Designing a minibinder against methylated-DNA--protein-cysteine methyltransferase

The target is methylated-DNA--protein-cysteine methyltransferase from Laurasiatheria.

Target sequence: MDKTCEMNYKVVDSPLGEIEISACEQGVHEIRLHGGKTPDAPPLPELLGCPGEMTAPLKQCVAWLDAYFHEPAALKDLPLPAIHHPVFQRDSFTRQVLWKLLKVVRLGETVSYRQLAALAGRPRAARAVGGAMRTNPLPILIPCHRVVCSSGAVGNYSAGRATKEWLLAHEGRLAEKPSYEFGLNGSFPRAEGGGSSSGPSPSPAAADLCALQMEGDDRA

Starting binder sequence: PISAAGLAGYIADFAYETKNKELKKELLALVDLFEEVDAKERYKLAKAFYKKVKKKYGAEELDFSNFQ

Predicted starting complex, target first:
Amino acid sequence: MDKTCEMNYKVVDSPLGEIEISACEQGVHEIRLHGGKTPDAPPLPELLGCPGEMTAPLKQCVAWLDAYFHEPAALKDLPLPAIHHPVFQRDSFTRQVLWKLLKVVRLGETVSYRQLAALAGRPRAARAVGGAMRTNPLPILIPCHRVVCSSGAVGNYSAGRATKEWLLAHEGRLAEKPSYEFGLNGSFPRAEGGGSSSGPSPSPAAADLCALQMEGDDRA
Amino acid sequence: PISAAGLAGYIADFAYETKNKELKKELLALVDLFEEVDAKERYKLAKAFYKKVKKKYGAEELDFSNFQ
């Protein structure tokens, strides 16, 4: 971050607890999830800033998150908030992965780490996709929770596995609730890795991708 | 502590950012190799690769020193 952004902050309540949002006039920088736990550290003092003083990107992000949790059908009518985090200003693998994820994997869908690697143009870089998920500054908005193991296992999440499971269940209920006739005999709206594309068992390196891939990702 | 995903992601990002086509090819090959080996071997490979790259392309192109 070489340039100085005038940051504005907002804390919103959600089913996942308080969510902290930071943005400048050019876009949203960060969304922080606390994993449903009481935060160990207090919010930054700036997060208690002046009431009613929100930039357009911050207002858009607040509205978008509110719709995501409480009225997901309205998301189609909301503009995606502009994004202004440095990771999106570099021509990096992480940027390509995060943008591909944002554009391709819709609410209620999931992909495996390997599938996302292929979508990003590097089918043998699933482990590096896991690294990109760890660096996502905008969880939920950029839906890294929708990236799961090929086996169907949920895997780790920077805000904790319980939070990831909640988000997936939330999105799964929406696919079930409006009309179940389509899901009666048709496709499964959930991310079932179910081995549908797998003939032989995955290689040991592929199996290592999920639980063991995240083994060094402790929350120190 | 360096996670396997963190290391692979860092190497992949650097490979995408570099303008050196030969270095890019070597970095991406290393990312692919990481799918075939365990975490300890990945770390050893990354350190050995860093030494080679530093001699061949210069220290300023790549810095694995943050991976301890």

All structures and binding outcomes described here are computed rather than measured.

1. Changing the binder's alanine 5 to aspartate and alanine 12 to methionine is predicted to raise binding over the starting design. Both sit in helix 1. Asp5 keeps the alanine's contact with target Gly130 and adds a salt bridge to target Arg127 and a backbone hydrogen bond with Gly131. Met12 still touches target Phe93 but also reaches Ala128. Either the charge pairing or the fuller packing could be responsible. This variant becomes the reference.

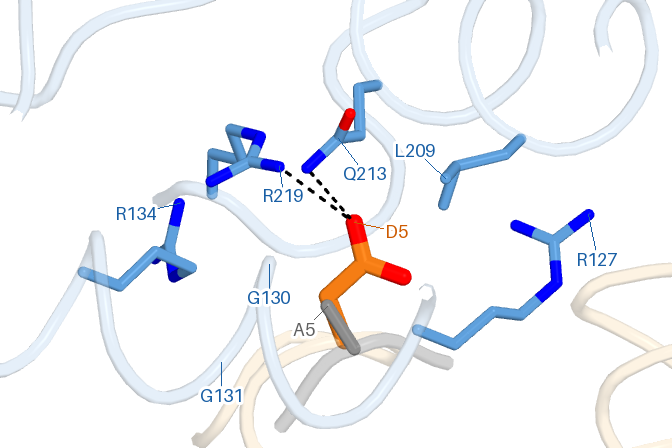
Alanine 5 to aspartate near target Arg127, Gly130 and Gly131, with the old side chain gray, the new one orange and target residues blue. These views use one predicted model apiece and draw its polar contacts as dashes; only those that persist from model to model count as bonds in the text.

2. With phenylalanine 34 changed to proline and alanine 39 to isoleucine, predicted affinity falls far below the reference. The old residues only graze target Arg127 and Asp217, respectively, and neither replacement holds a contact. The binder shifts, and its Glu35 loses target Arg124, Ala125 and Ala126. Proline lacks a backbone NH and may distort the end of helix 2.

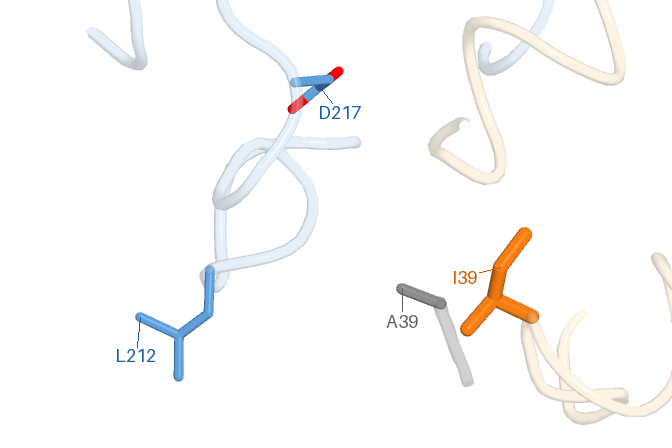
Alanine 39 to isoleucine, with target Leu212 and Asp217.

3. Against the reference, changing alanine 4 to asparagine and aspartate 5 to histidine is predicted to make a poorer binder. Position 4 has no lasting contact in either form. His5 merely brushes target Arg127, Gly130, Gly131 and Arg134, giving up the aspartate's salt bridge and backbone hydrogen bond. Losing a negative charge beside these arginines is the likely cost.

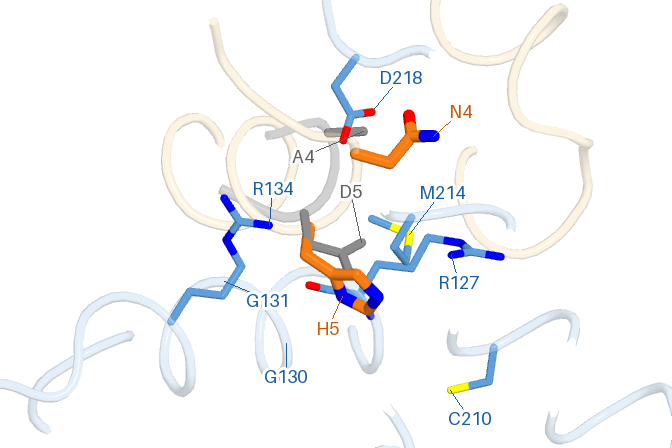
Aspartate 5 to histidine and alanine 4 to asparagine, with target Arg127, Gly130, Gly131 and Arg134.

4. When glutamate 36 goes to tyrosine, aspartate 38 to proline and arginine 42 to phenylalanine, predicted binding gets better. None of the new side chains grips the target: Tyr36 gives up a salt bridge to target Arg124, and Pro38 loses a glancing contact with Leu212. However, the binder's Arg42, in helix 3, lay against target Arg127, and removing it plausibly relieves repulsion. The binder's Asp5 and Phe34 now pack on that arginine. All three changes enter the reference.

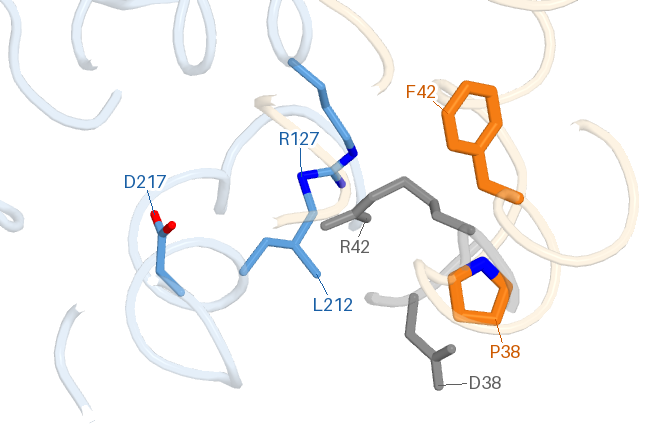
Arginine 42 to phenylalanine and aspartate 38 to proline, with target Arg127, Leu212 and Asp217.

5. One would expect a variant changing serine 3 to lysine, aspartate 5 to histidine, alanine 8 to glutamine and valine 31 to glutamine to bind far more weakly than the reference. It has no reliable placement, so only the old contacts can guide us. Ser3 hydrogen-bonds to target Arg134, an awkward neighbor for lysine, and Ala8 sits against target Ala128, where glutamine may not fit. Asp5's charge is lost again, while Val31 had only marginal contacts to lose.

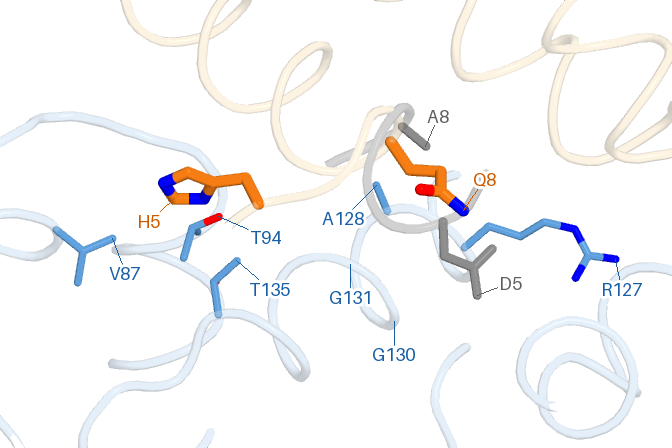
Aspartate 5 to histidine and alanine 8 to glutamine, overlaid on the earlier pose, with target Arg127, Ala128 and Gly130.

6. If aspartate 5 became phenylalanine, tyrosine 16 aspartate, phenylalanine 34 tyrosine and glutamate 35 aspartate, predicted binding would be severely compromised. The binder finds no convincing position. In the reference, its Tyr16 covers target Ser92, Phe93 and Gln96, a surface that a small charged residue would fill poorly. Asp5 and Phe34 lie on target Arg127, and Glu35 pairs with target Arg114. The damage could come from several of these sites.

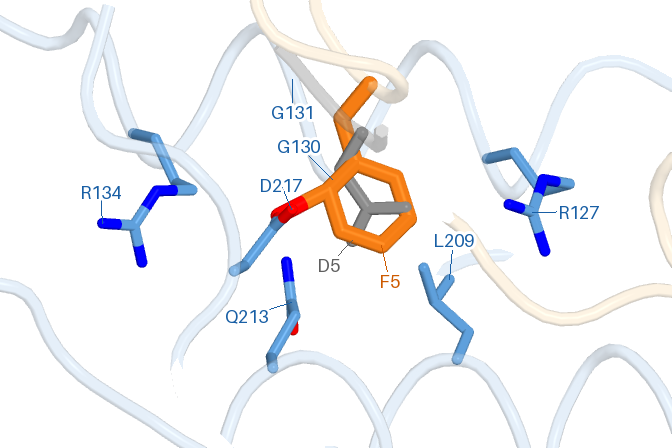
Aspartate 5 to phenylalanine, with target Arg127, Gly130, Gly131 and Arg134.

7. Changing aspartate 13 to asparagine, leucine 28 to phenylalanine, aspartate 32 to leucine and phenylalanine 34 to tyrosine is predicted to lower binding sharply. Again the placement is uncertain. The reference's Asp13 hydrogen-bonds to the backbone of target Phe93 and Thr94 and to the threonine side chain, capping the start of a helix, a job neutral asparagine usually does less well. Leucine cannot replace Asp32's salt bridge to target Arg124, and Phe28 may crowd target Arg122.

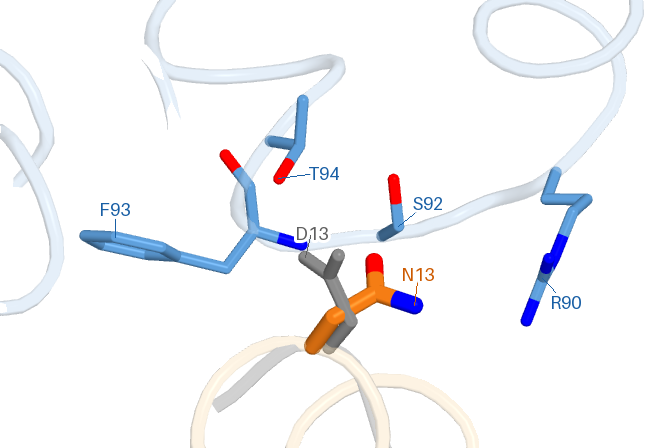
Aspartate 13 to asparagine, overlaid on the earlier pose, with target Ser92, Phe93 and Thr94.

8. For glutamate 17 to aspartate with phenylalanine 34 to tryptophan, computed affinity drops far below the reference. The binder's Glu17 reaches from helix 1 to touch target Ser92 and form a salt bridge with Arg90. Aspartate, one carbon shorter, holds neither, suggesting that reach matters as well as charge. Trp34 trades packing on target Arg127 for a hydrogen bond through its backbone, and its bulk may also contribute.

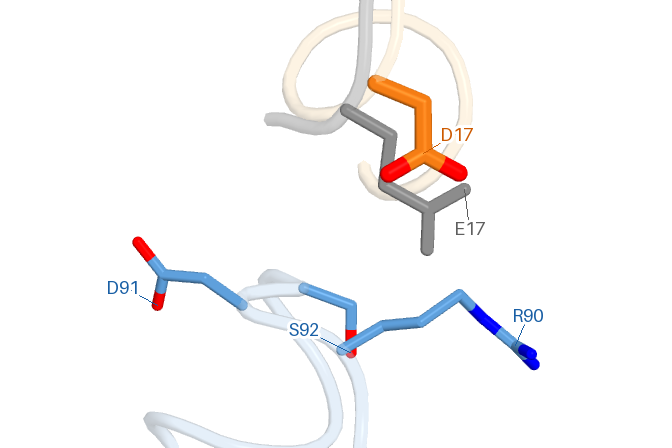
Glutamate 17 to aspartate, with target Arg90, Asp91 and Ser92.

9. Changing glycine 9 to alanine, aspartate 32 to glutamate, phenylalanine 34 to tyrosine and alanine 39 to aspartate is predicted to make a better binder than the reference. In a shifted pose, Ala9 packs on target Ala128 and Gly131, where glycine hardly made contact. Glu32 moves its salt bridge from target Arg124 to Arg122. Asp39, previously a peripheral alanine, pairs with target Arg127 despite the nearby Asp208, and Tyr34's backbone hydrogen-bonds to the same arginine. The binder's Asp5 gains a bridge to target Arg134. No single change can claim the credit, and all four pass into the reference.

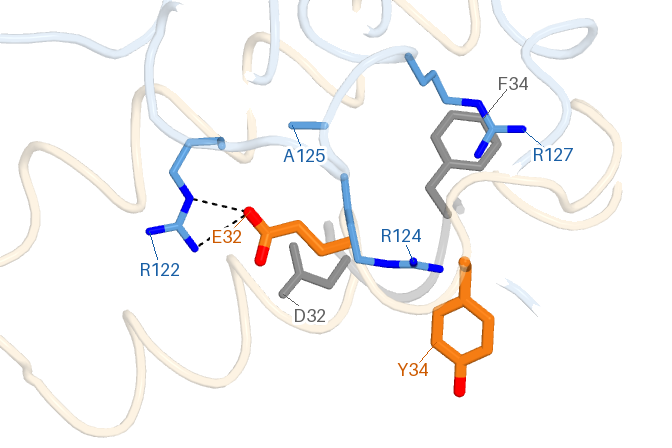
Aspartate 32 to glutamate and phenylalanine 34 to tyrosine, with target Arg122, Arg124 and Arg127.

10. With proline 1 to glutamine, leucine 33 to glutamate and glutamate 35 to alanine, predicted binding stays about where it was. Position 1 remains free of the target, and Glu33 only skims target Arg124. Ala35 gives up the glutamate's packing on that arginine, while the binder's Asp5 gains a hydrogen bond to target Gln213. Glu35 seems dispensable in this setting. The reference is unchanged.

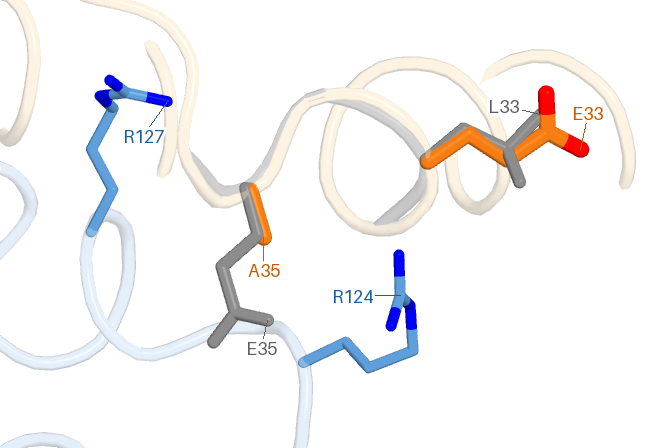
Glutamate 35 to alanine and leucine 33 to glutamate, with the old binder overlaid on the new pose beside target Arg124 and Arg127.

11. One would expect the variant with alanine 9 changed to methionine and proline 38 to phenylalanine to bind more weakly than the reference. Met9 leaves target Ala128 and stretches along Gly131, Ala132 and Thr135, while Phe38 loses the proline's faint contact with Arg127. The pose moves, and the binder's Asp5 and Ala8 no longer pack on that arginine. Methionine may be too large for the close approach of the two helices.

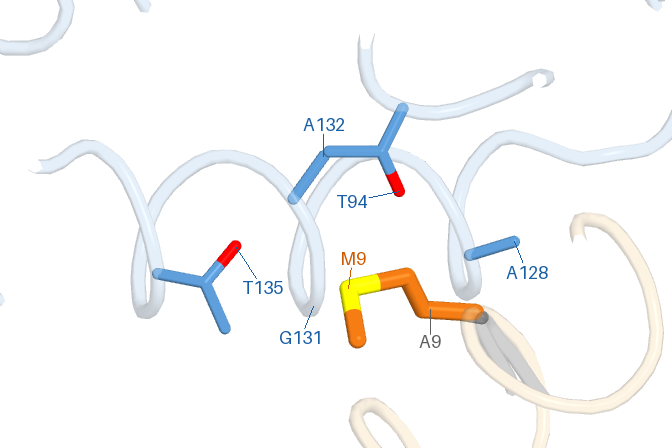
Alanine 9 to methionine, with the old binder overlaid on the new pose beside target Ala128, Gly131, Ala132 and Thr135.

12. If alanine 9 went back to glycine, methionine 12 back to alanine and tyrosine 36 to lysine, predicted binding would be badly compromised. No dependable pose emerges. The reversions trim helix 1 where it meets target Phe93, Arg122, Ala128 and Gly131. In this reference, the binder's Tyr36 hydrogen-bonds to target Arg114 and rests on Met214, so lysine probably brings repulsion to a favorable site.

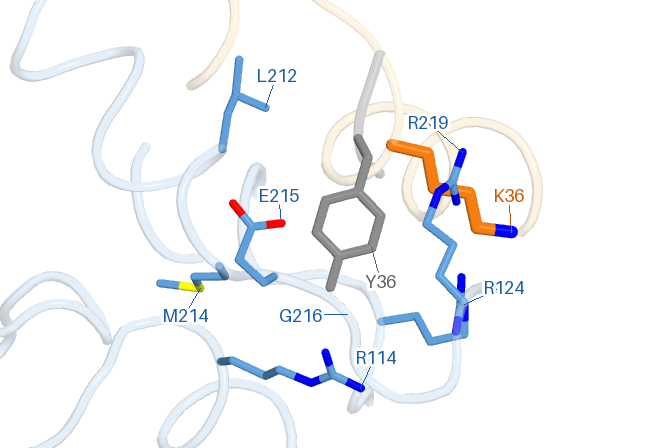
Tyrosine 36 to lysine, overlaid on the earlier pose, with target Arg114, Arg124 and Met214.

13. Changing alanine 9 to valine, leucine 28 to glycine and phenylalanine 42 to proline is predicted to lower binding greatly. Val9 keeps the alanine's contacts and adds target Ala132, but the binder's Met12 loses target Ala128 and its Asp5 loses the bridge to Arg134. Gly28 and Pro42 give up most of the packing that leucine and phenylalanine make on target Arg122 and Arg127, respectively. Both may also weaken the binder's helices, so valine cannot be judged alone.

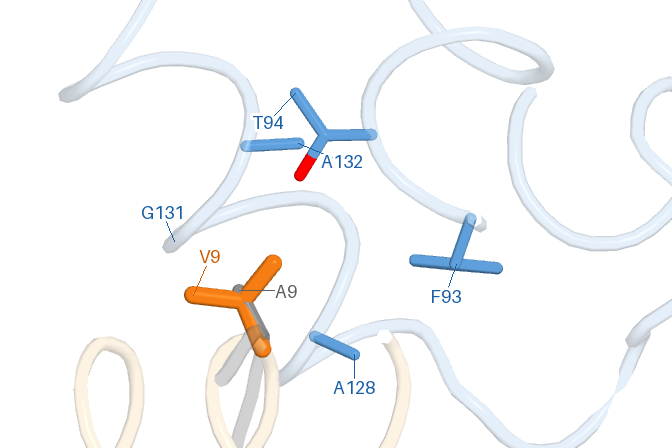
Alanine 9 to valine, with target Ala128, Gly131 and Ala132.

14. In the variant changing aspartate 5 to valine, glutamate 32 to aspartate, tyrosine 36 to lysine and aspartate 39 to proline, computed affinity is much lower than the reference's. The binder docks differently, with Val5 on target Glu109 and Val111, and Pro39 on Arg106 and Tyr180. Asp32 and Lys36 hold no contact. The old salt bridges to target Arg134, Arg122 and Arg127 are gone, suggesting that they help hold the binder in place.

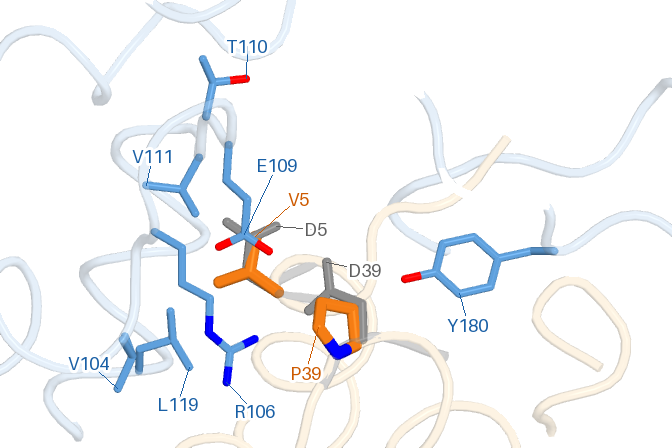
Aspartate 5 to valine and aspartate 39 to proline, with the old binder overlaid on the new pose beside target Arg106, Glu109, Val111 and Tyr180.

15. Against the reference, changing tyrosine 34 to lysine, glutamate 35 to lysine and tyrosine 36 to arginine is predicted to make a far poorer binder. Its position cannot be assigned with confidence. The original residues, running from helix 2 into the following loop, meet target Arg127, Arg124 and Arg114 in turn. Since position 35 tolerates alanine in trial 10, the added positive charge is a likelier explanation than the missing glutamate.

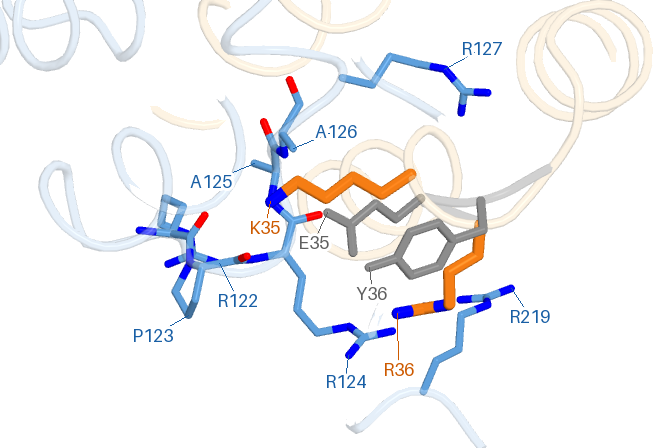
Tyrosine 36 to arginine and glutamate 35 to lysine, overlaid on the earlier pose, with target Arg122, Arg124 and Arg127.

16. When aspartate 5 becomes glutamate, tyrosine 16 glutamine and glutamate 32 arginine, predicted binding gets much worse. The model offers no trustworthy pose. Arg32 reverses the charge that pairs with target Arg122, and Gln16 removes the ring lying on target Phe93 and its neighbors. Either could be enough, so we cannot tell whether Glu5 would serve in the aspartate's place beside target Arg134.

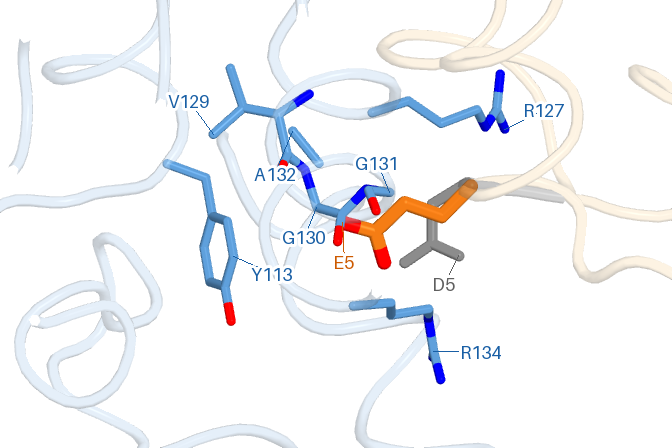
Aspartate 5 to glutamate, overlaid on the earlier pose, with target Arg127, Gly130, Gly131 and Arg134.

17. One would expect the variant with tyrosine 16 changed to histidine and aspartate 39 to tyrosine to bind more weakly than the reference. His16 hydrogen-bonds to target Asp91 but abandons the tyrosine's packing on Phe93, Gln96 and Arg122. Tyr39 loses the salt bridge to target Arg127, and the binder's Asp5 loses its own to Arg134. The new polar contacts apparently do not repay these losses.

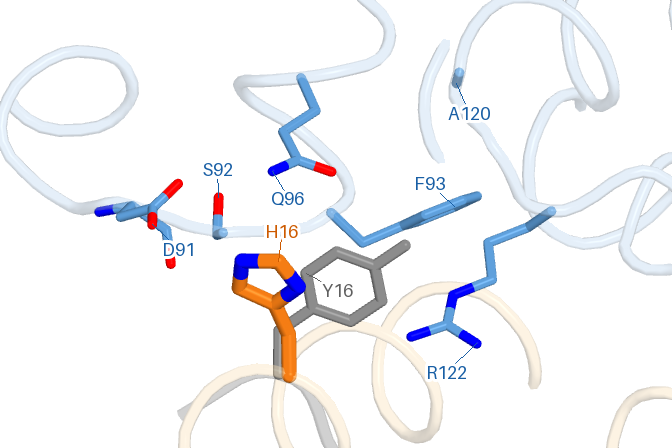
Tyrosine 16 to histidine, with target Asp91, Phe93, Gln96 and Arg122.

The best design is the reference from trial 9, which combines the changes of trials 1, 4 and 9. It is predicted to bind far better than the starting design, with a confidently modelled interface.

Final binder sequence: PISADGLAAYIMDFAYETKNKELKKELLALVELYEYVPDKEFYKLAKAFYKKVKKKYGAEELDFSNFQ

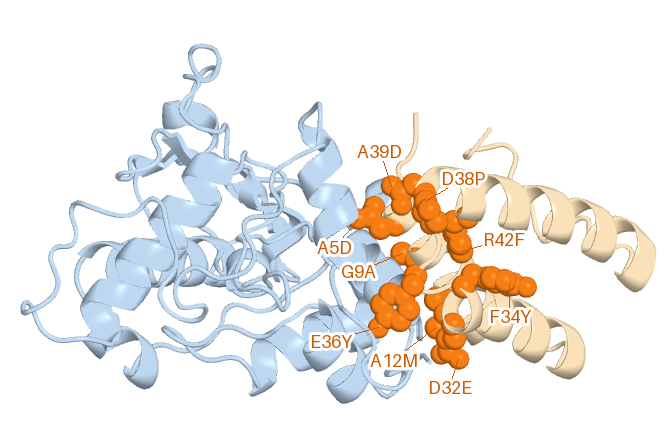
The final complex, with the target pale blue, the binder pale orange and side chains that differ from the start as orange spheres.

The predictions favor an acidic binder face against this arginine-rich site, although the changes came in groups and individual roles are inferred. The binder's Asp5, Glu17, Glu32 and Asp39 pair with target Arg134, Arg90, Arg122 and Arg127, respectively. Ser3 also hydrogen-bonds to target Arg134, and Asp13 caps the target helix at Phe93 and Thr94.

Helix 1 appears to need small alanines at positions 8 and 9 against target Ala128, then larger side chains, Met12 and Tyr16, over target Phe93. Further along the binder, Leu28 and Phe42 pack against target Arg122 and Arg127, Tyr34 meets Arg127 through its backbone, and Tyr36 engages target Arg114. Binder positions 1, 33 and 35 seem more forgiving.

The predictions argue against positive charge at binder positions 32, 34 to 36 and 42, against bulk at 8 and 9, and against shortening Glu17 or removing the paired acids. They also discourage losing the tyrosine at 16, or placing glycine or proline at the helical contact positions 28, 34 and 42.